# Nanobody edits around an arginine of a YqcC-like protein

An arginine stood on a helix at the heart of the binding site, offering charge and hydrogen bonds beside a cluster of hydrophobic side chains. It belonged to the target, a YqcC-like domain-containing protein from Erwiniaceae. Every structure and outcome described here was computed, and none came from measurement.

Target sequence: MSREQQVQQRLLAIESLLKQAGLWQYVAPVSEAFTSTEPFCLDTMTPLQWLQWILLPRMQALLDAGAPLPVSMALAPYYEVALEGEIPERAQLLHLLNEFDQLFESP

Starting nanobody: EVQLVESGGRLVRTGGSLRLSCAASGFTVSLLDMGWFRQAPGKEREVVAAIHGFTGATWHADFVKGRFTISRDNAKNTVYLQMNSLKPEDTAVYYCAAQMGFGDFRRPENYDYWGQGTQVTVSS

Folding the sequences together gives this model.
């Protein structure tokens, strides 16, 4: 299985987990949230909003265009802290994010 | 193969205007964080402006606020830097750069691809 196919499968797994957990939002954040210039849109989006509305769509667009994939990825460290005590699915989501990060070359 | 090619740098007088272009190939500019950096002789490379991929959000350094504007044209796969009210201290080689990941766009070490640079010289 190609790395692109593995990335695609992980994006679908993350989406499925969010939907199963009732965490998937069906209304987008306000347009002002997308004007953030902070890492992870820390000032305008929750960590789960950033995952759903920035990471997943951007990664999907890269795959659809056949564009080069990132040479490194470090989502799990951010979510390990950001999700502490927040949701029952924390461990499962962190597992998926760790597996996702591993698909990219580490520094 | 990913390539970034800057153009438009030239000699201009103080108070003048100039538009720099960064033509990209091998990827789509709207999908990646793109930045303009500059480096004057004997100085460190510094971020001037950036545009987030996907979202299109823009950021400008305080020292260029109100004078420089980053933009992109997705149809031409090109990022621009409009430079107005130029000052002699804006004299530098200007670089276009792209980041594949999600790191802080203000840090040059987070950028994976760099153009060759284009010289901007502002005379008094």
């Amino acid at each position: 299985m190609s790395r692109e196919q593995q990335v695609q499968q992980r994006l679908l797994a993350i989406e499925s987990l969010l939907k199963q957990a009732g965490l998937w939002q069906y209304v987008a954040p306000v347009s002002e949230a997308f004007t953030s210039t902070e890492p992870f849109c820390l000032d305008t989006m929750t960590p789960l909003q950033w995952l759903q509305w920035i990471l997943l769509p951007r990664m999907q667009a890269l795959l659809d265009a056949g564009a080069p994939l990132p040479v490194s990825m470090a989502l799990a460290p951010y979510y390990e802290v950001a999700l502490e005590g927040e949701i029952p699915e924390r461990a499962q989501l962190l597992h998926l994010l760790n597996e996702f990060d591993q698909l990219f070359e580490s520094p | 193969e990913v390539q970034l090619v800057e153009s438009g740098g030239r000699l201009v007088r103080t108070g003048g205007s100039l538009r720099l272009s960064c033509a990209a190939s091998g990827f789509t500019v709207s999908l990646l964080d793109m930045g303009w950096f500059r480096q004057a002789p004997g100085k460190e490379r510094e971020v001037v402006a950036a545009i987030h991929g996907f979202t299109g959000a823009t950021w400008h350094a305080d020292f260029v606020k109100g004078r420089f504007t980053i933009s992109r044209d997705n149809a031409k796969n090109t990022v621009y830097l409009q430079m107005n009210s130029l000052k002699p201290e804006d004299t530098a080689v200007y670089y276009c750069a792209a980041q594949m990941g999600f790191g802080d766009f203000r840090r040059p070490e987070n950028y994976d691809y760099w153009g060759q640079g284009t010289q901007v010289t502002v005379s008094s």

Residues are numbered sequentially along each chain, not by an antibody scheme. In the starting model, the binder's CDR1 lay against target Arg58 and Leu62, its CDR2 against Thr35, Thr37, Pro57 and Arg58, and its CDR3 spanned the helical surface and flanking loops. Each trial was compared with the baseline, the best design up to that point.

## Trial 1: G26S

G26S, in CDR1, was predicted to be harmless but no help, and the baseline stayed. Binder Gly26 had only grazed target Pro68, and serine made no lasting contact, so little seemed to be at stake here.

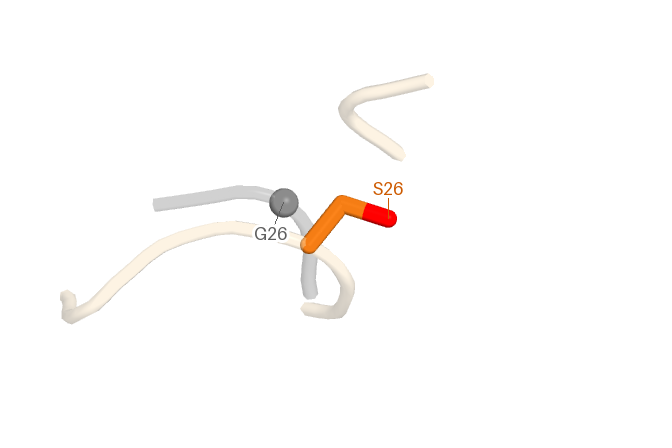
G26S, with no target residue near enough to draw; close-ups show the old side chain in gray, the new in orange and target residues in blue. The close-ups each come from a single predicted structure, whose polar contacts are dashed; the text follows the consensus of the predictions, so the two can differ.

## Trial 2: F102I

The CDR3 edit F102I underperformed in silico and was dropped. Binder Phe102 had nestled among target Trp50, Leu55, Arg58, Met59 and Met73, whereas the variant could not be placed reliably. Isoleucine is also hydrophobic, but its shorter, branched side chain probably could not fill the space of a ring.

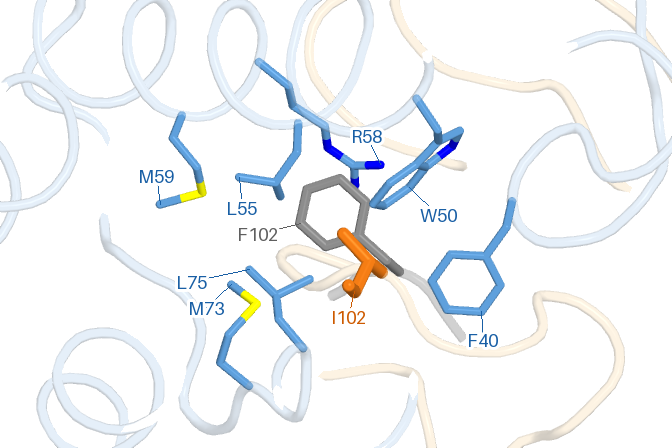
F102I among target residues including Trp50, Leu55, Arg58, Met59 and Met73.

## Trial 3: F102L

With F102L, the nanobody was expected to be a far weaker binder, so Phe102 remained. Again no dependable binding geometry emerged. Leucine branches farther from the backbone than isoleucine but likewise lacks a flat aromatic face, suggesting that this pocket needed more than hydrophobicity.

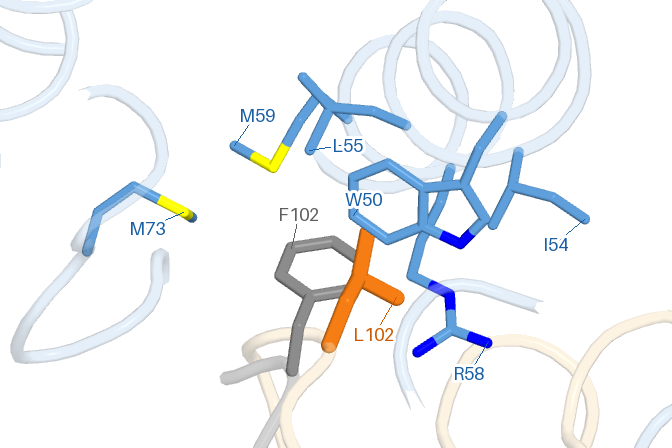
F102L with target Trp50, Ile54, Leu55, Arg58, Met59 and Met73.

## Trial 4: Q99R

Q99R, in CDR3, was predicted to be very harmful and was discarded. Binder Gln99 had only brushed target Arg58, and the variant's placement was uncertain. Bringing another positive charge near that arginine may have been unfavorable, although the contacts did not establish a cause.

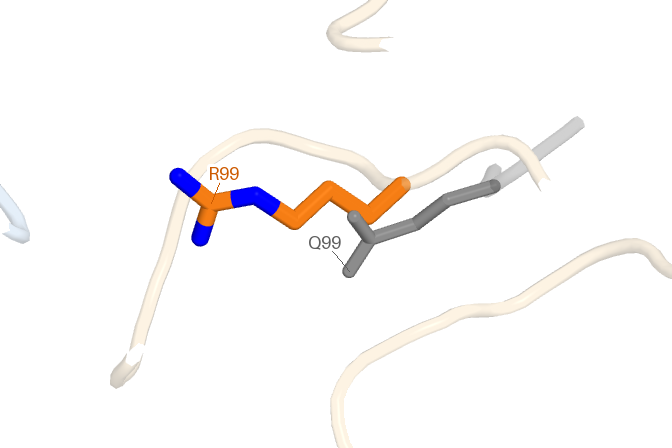
Q99R, with no target residue close enough to be drawn.

## Trial 5: T55V

The CDR2 variant T55V underperformed the baseline in silico and was set aside. Binder Thr55 had lightly touched target Phe34 and Ile54; with valine, the complex could not be modelled with confidence. Valine has much the same shape but lacks the hydroxyl, which perhaps supported the loop. Such faint contacts did not explain the loss.

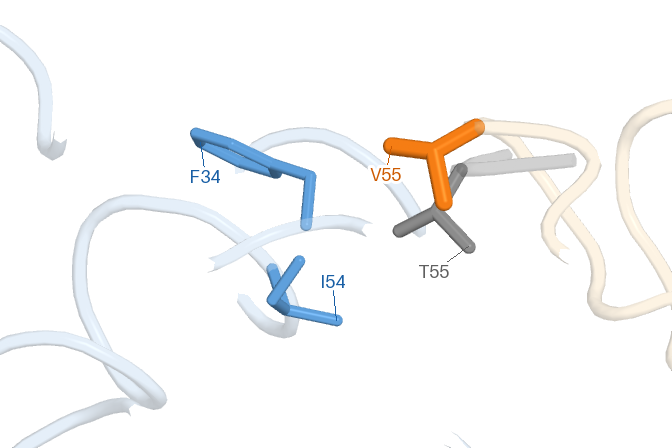
T55V, with the variant laid onto the earlier design's pose, beside target Phe34 and Ile54.

## Trial 6: W59T

A weaker binder was expected from W59T, and this CDR2 edit was not kept. Binder Trp59 had rested against target Thr37, while the variant had no reliable pose. Threonine probably offered too little surface to replace the broad indole ring against this target loop.

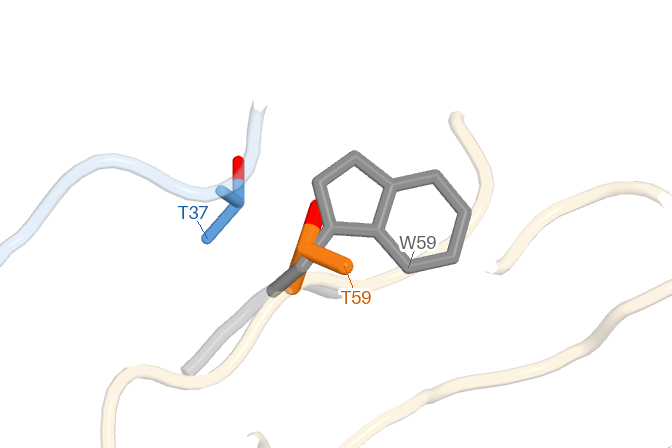
W59T beside target Thr37.

## Trial 7: D33G

D33G, in CDR1, was predicted to be harmful, leaving the baseline unchanged. Binder Asp33 had formed a salt bridge with target Arg58, and the variant's position was unresolved. Glycine removes the negative charge and loosens the backbone, either of which could have contributed.

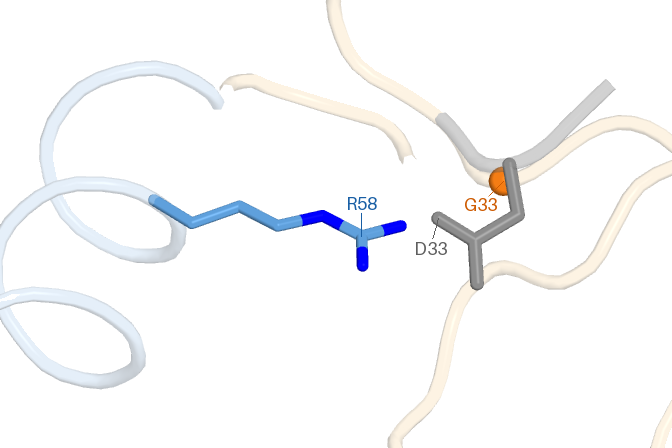
D33G beside target Arg58.

## Trial 8: H52T

H52T outperformed the starting design in silico and became the baseline. In the binder's CDR2, His52 had pressed against target Thr37, whereas Thr52 only skimmed Ser36. Reduced contact did not itself explain the gain, but a smaller side chain may have let the target loop sit more comfortably.

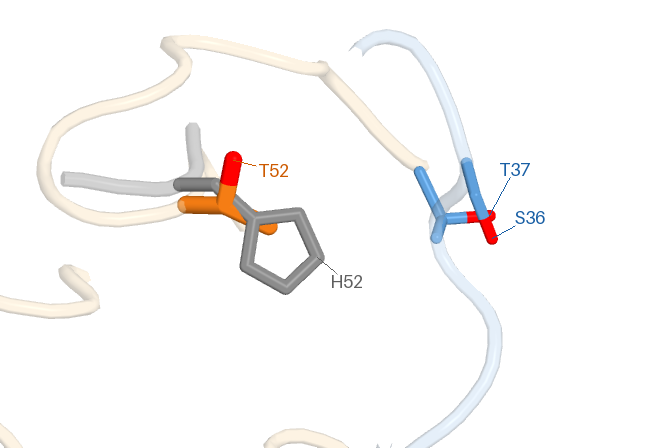
H52T with target Ser36 and Thr37.

## Trial 9: D104S

Added to H52T, the CDR3 edit D104S was predicted to be harmful and was dropped. Binder Asp104 had leaned on target Pro39, but serine held no steady contact. Binder Arg106 also lost its hydrogen bond to the backbone of target Thr37, so the cost may have come from unsettling this stretch of CDR3.

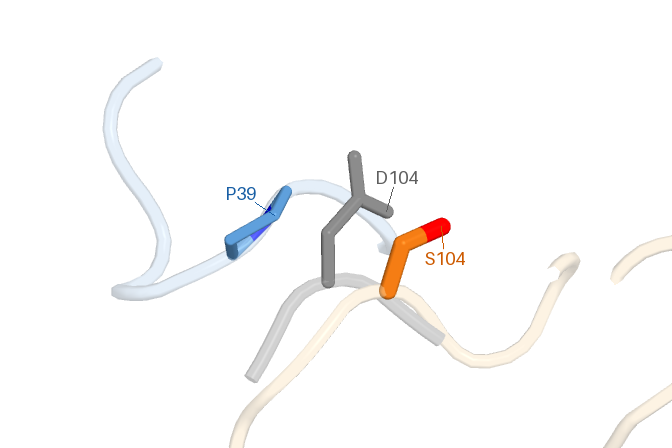
D104S beside target Pro39.

## Trial 10: F105I

F105I was predicted to be helpful and joined H52T in the baseline. In CDR3, Ile105 packed against target Thr37 as phenylalanine had, and binder Thr52 now reached that residue too. Trimming the ring plausibly allowed CDR2 and CDR3 to close around the same threonine.

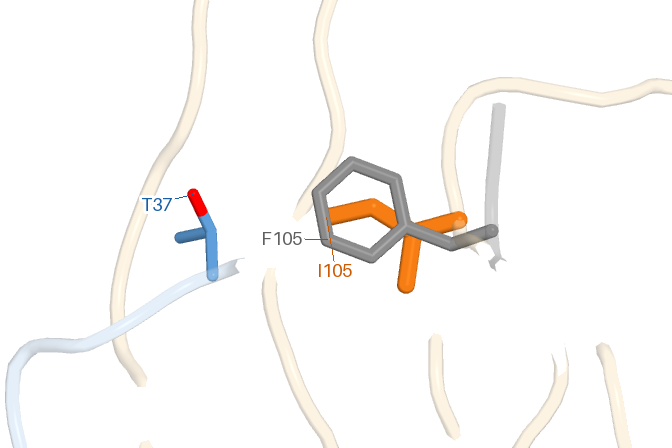
F105I beside target Thr37.

## Trial 11: F54Y

The CDR2 edit F54Y performed about level with the baseline in silico and was not adopted. Both rings lay against target Pro57 and Arg58. The added hydroxyl found no partner on the target, consistent with the ring doing the work.

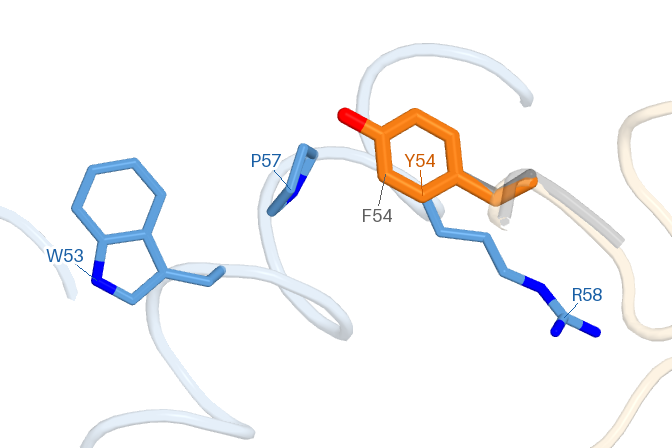
F54Y with target Trp53, Pro57 and Arg58.

## Trial 12: M100A

M100A, in CDR3, was expected to give a far stronger binder and was carried forward. Binder Met100 had lain across target Pro68, Leu69 and Pro70. Alanine kept the contacts with Leu69 and Pro70, and its backbone gained a hydrogen bond to target Arg58.

The effects spread further. Binder Phe27 and Tyr113 now met target Pro68, and binder Asp112 met target Val71, although binder Leu31 gave up its backbone hydrogen bond to Arg58 and its contact with target Leu62. The long methionine had probably acted as a spacer, holding neighboring binder residues away from the target loop.

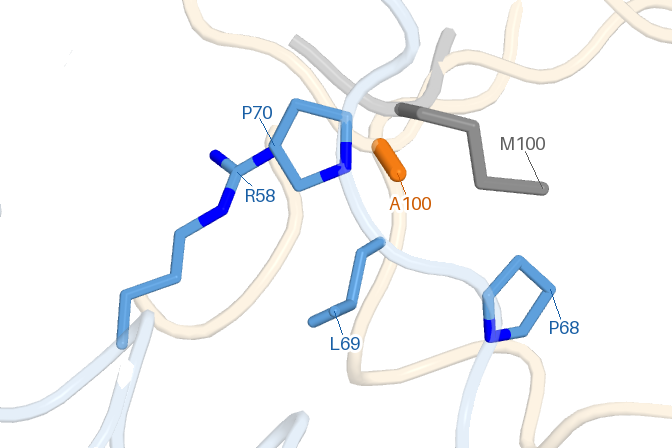
M100A with target Arg58, Pro68, Leu69 and Pro70.

## Trial 13: A100S

A100S was predicted to be harmless, with no clear gain, so alanine stayed. Binder Ser100 retained the backbone hydrogen bond to target Arg58 and the packing against Pro70, while adding hydrogen bonds to the backbone of target Pro68 and Leu69. Polar groups must shed water to form such bonds, which may have cancelled the benefit. Small size appeared to matter more than polarity.

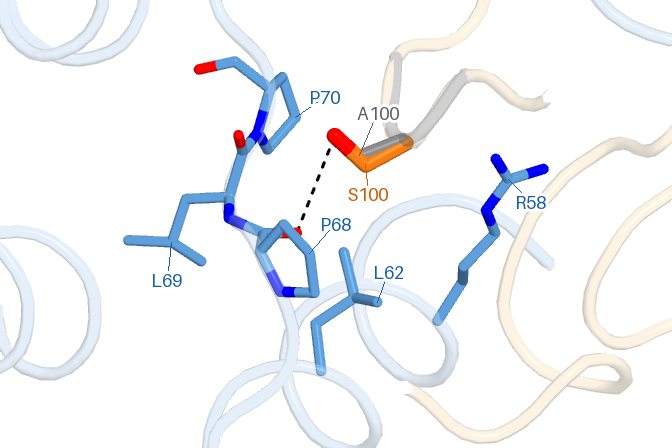
A100S with target Arg58, Leu62, Pro68, Leu69 and Pro70.

## Trial 14: D104S

On a baseline that now included F105I/M100A, D104S made little difference in silico and was not kept. The packing of binder Asp104 against target Pro39 dwindled to a light touch, but this time binder Arg106 lost no hydrogen bond. The intervening edits may have steadied CDR3, illustrating how an edit's effect can depend on its background.

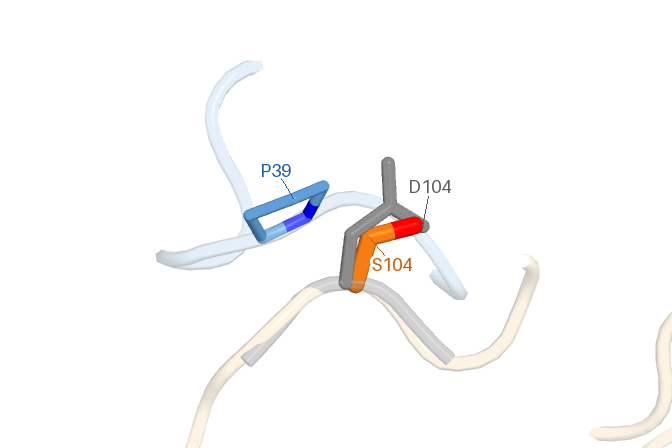
D104S next to target Pro39.

## Trial 15: A57L

A57L, in CDR2, underperformed by a wide margin in silico and was rejected. Binder Ala57 had touched target Thr35, and leucine extended that contact to Ser36 and Thr37. Meanwhile, binder Leu31, Thr55 and Trp59 lost their packing against target Ala61, Phe34 and Thr37, respectively. The larger side chain seemed to gain its own contacts by levering others apart.

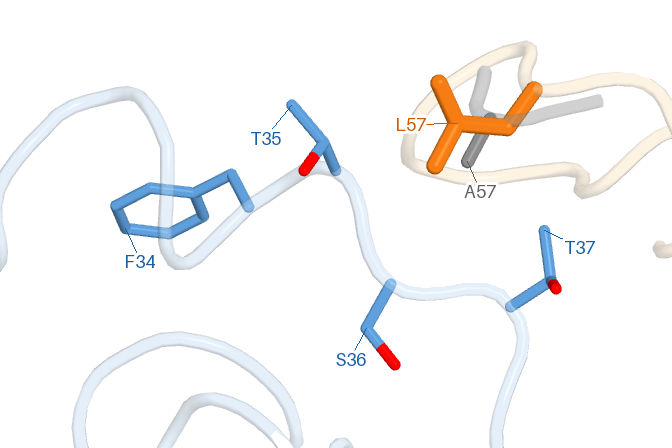
A57L with target Phe34, Thr35, Ser36 and Thr37.

## Trial 16: F102Y

Neither a stronger nor a weaker binder was expected from F102Y, and the baseline held. Tyrosine preserved the ring's contacts with target Trp50, Leu55, Arg58, Met59 and Met73, adding hydrogen bonds to the backbone of Leu55 and Met59.

Elsewhere, the backbones of binder Leu31 and Gln99 gained hydrogen bonds to target Arg58, and Leu31 returned to target Leu62, but binder Asp33 lost its salt bridge. These changes may have offset one another. Set beside isoleucine and leucine, tyrosine supported the inference that the pocket favored an aromatic ring.

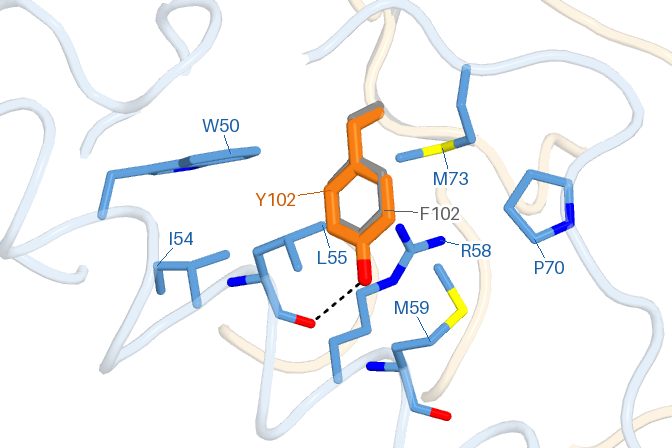
F102Y among target residues including Trp50, Leu55, Arg58, Met59 and Met73.

## Trial 17: A100Y

A100Y was predicted to be very harmful and was discarded. Binder Tyr100 lay on target Pro68 and Pro70 but lacked alanine's backbone hydrogen bond to Arg58. Binder Phe27 and Tyr113 parted from target Pro68, and binder Asp112 from target Val71. This undid the contacts gained with M100A, as expected if bulk here held the surfaces apart.

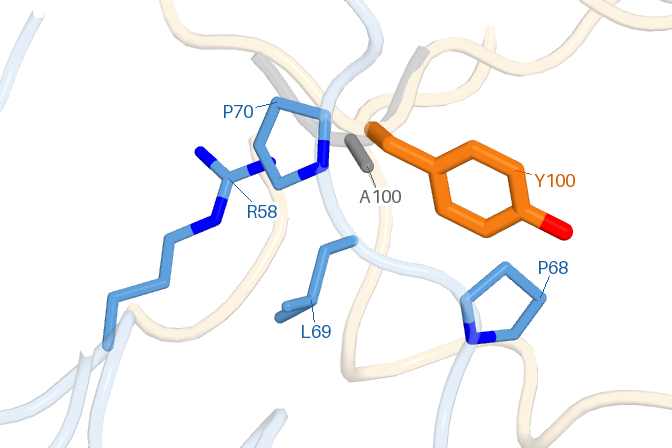
A100Y with target Arg58, Pro68, Leu69 and Pro70.

## The best design

The best design carried H52T/F105I/M100A. It far outperformed the start in silico, and its interface was modelled with confidence.

Final nanobody: EVQLVESGGRLVRTGGSLRLSCAASGFTVSLLDMGWFRQAPGKEREVVAAITGFTGATWHADFVKGRFTISRDNAKNTVYLQMNSLKPEDTAVYYCAAQAGFGDIRRPENYDYWGQGTQVTVSS

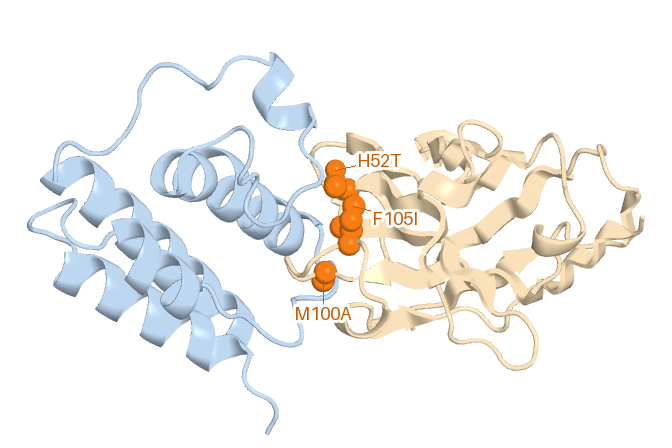
The whole final complex, with the target pale blue, the binder pale orange and side chains that differ from the start as orange spheres.

## What this target wants from a binder

The predictions favored surrounding target Arg58 with a salt bridge from binder Asp33, hydrogen bonds from the backbone at positions 100 and 101, and aromatic rings at 54 and 102. Phenylalanine and tyrosine served about equally at both ring positions, with 102 occupying the hydrophobic pocket. A small residue at 100, alanine or serine, appeared to let the binder settle against the target loop from Pro68 to Val71.

Along the target loop from Thr35 to Pro39, the models favored binder Thr52, Thr55, Ala57, Trp59 and Ile105, with Arg106 pairing with target Glu38. Aspartate was the safer choice at binder position 104, although its advantage depended on the background.

The predictions argued against bulk at binder positions 57 and 100, branched aliphatic side chains at 102, arginine at 99, valine at 55, glycine at 33 and threonine at 59. They favored side chains that left room for their neighbors to reach the target over those that merely added contacts of their own.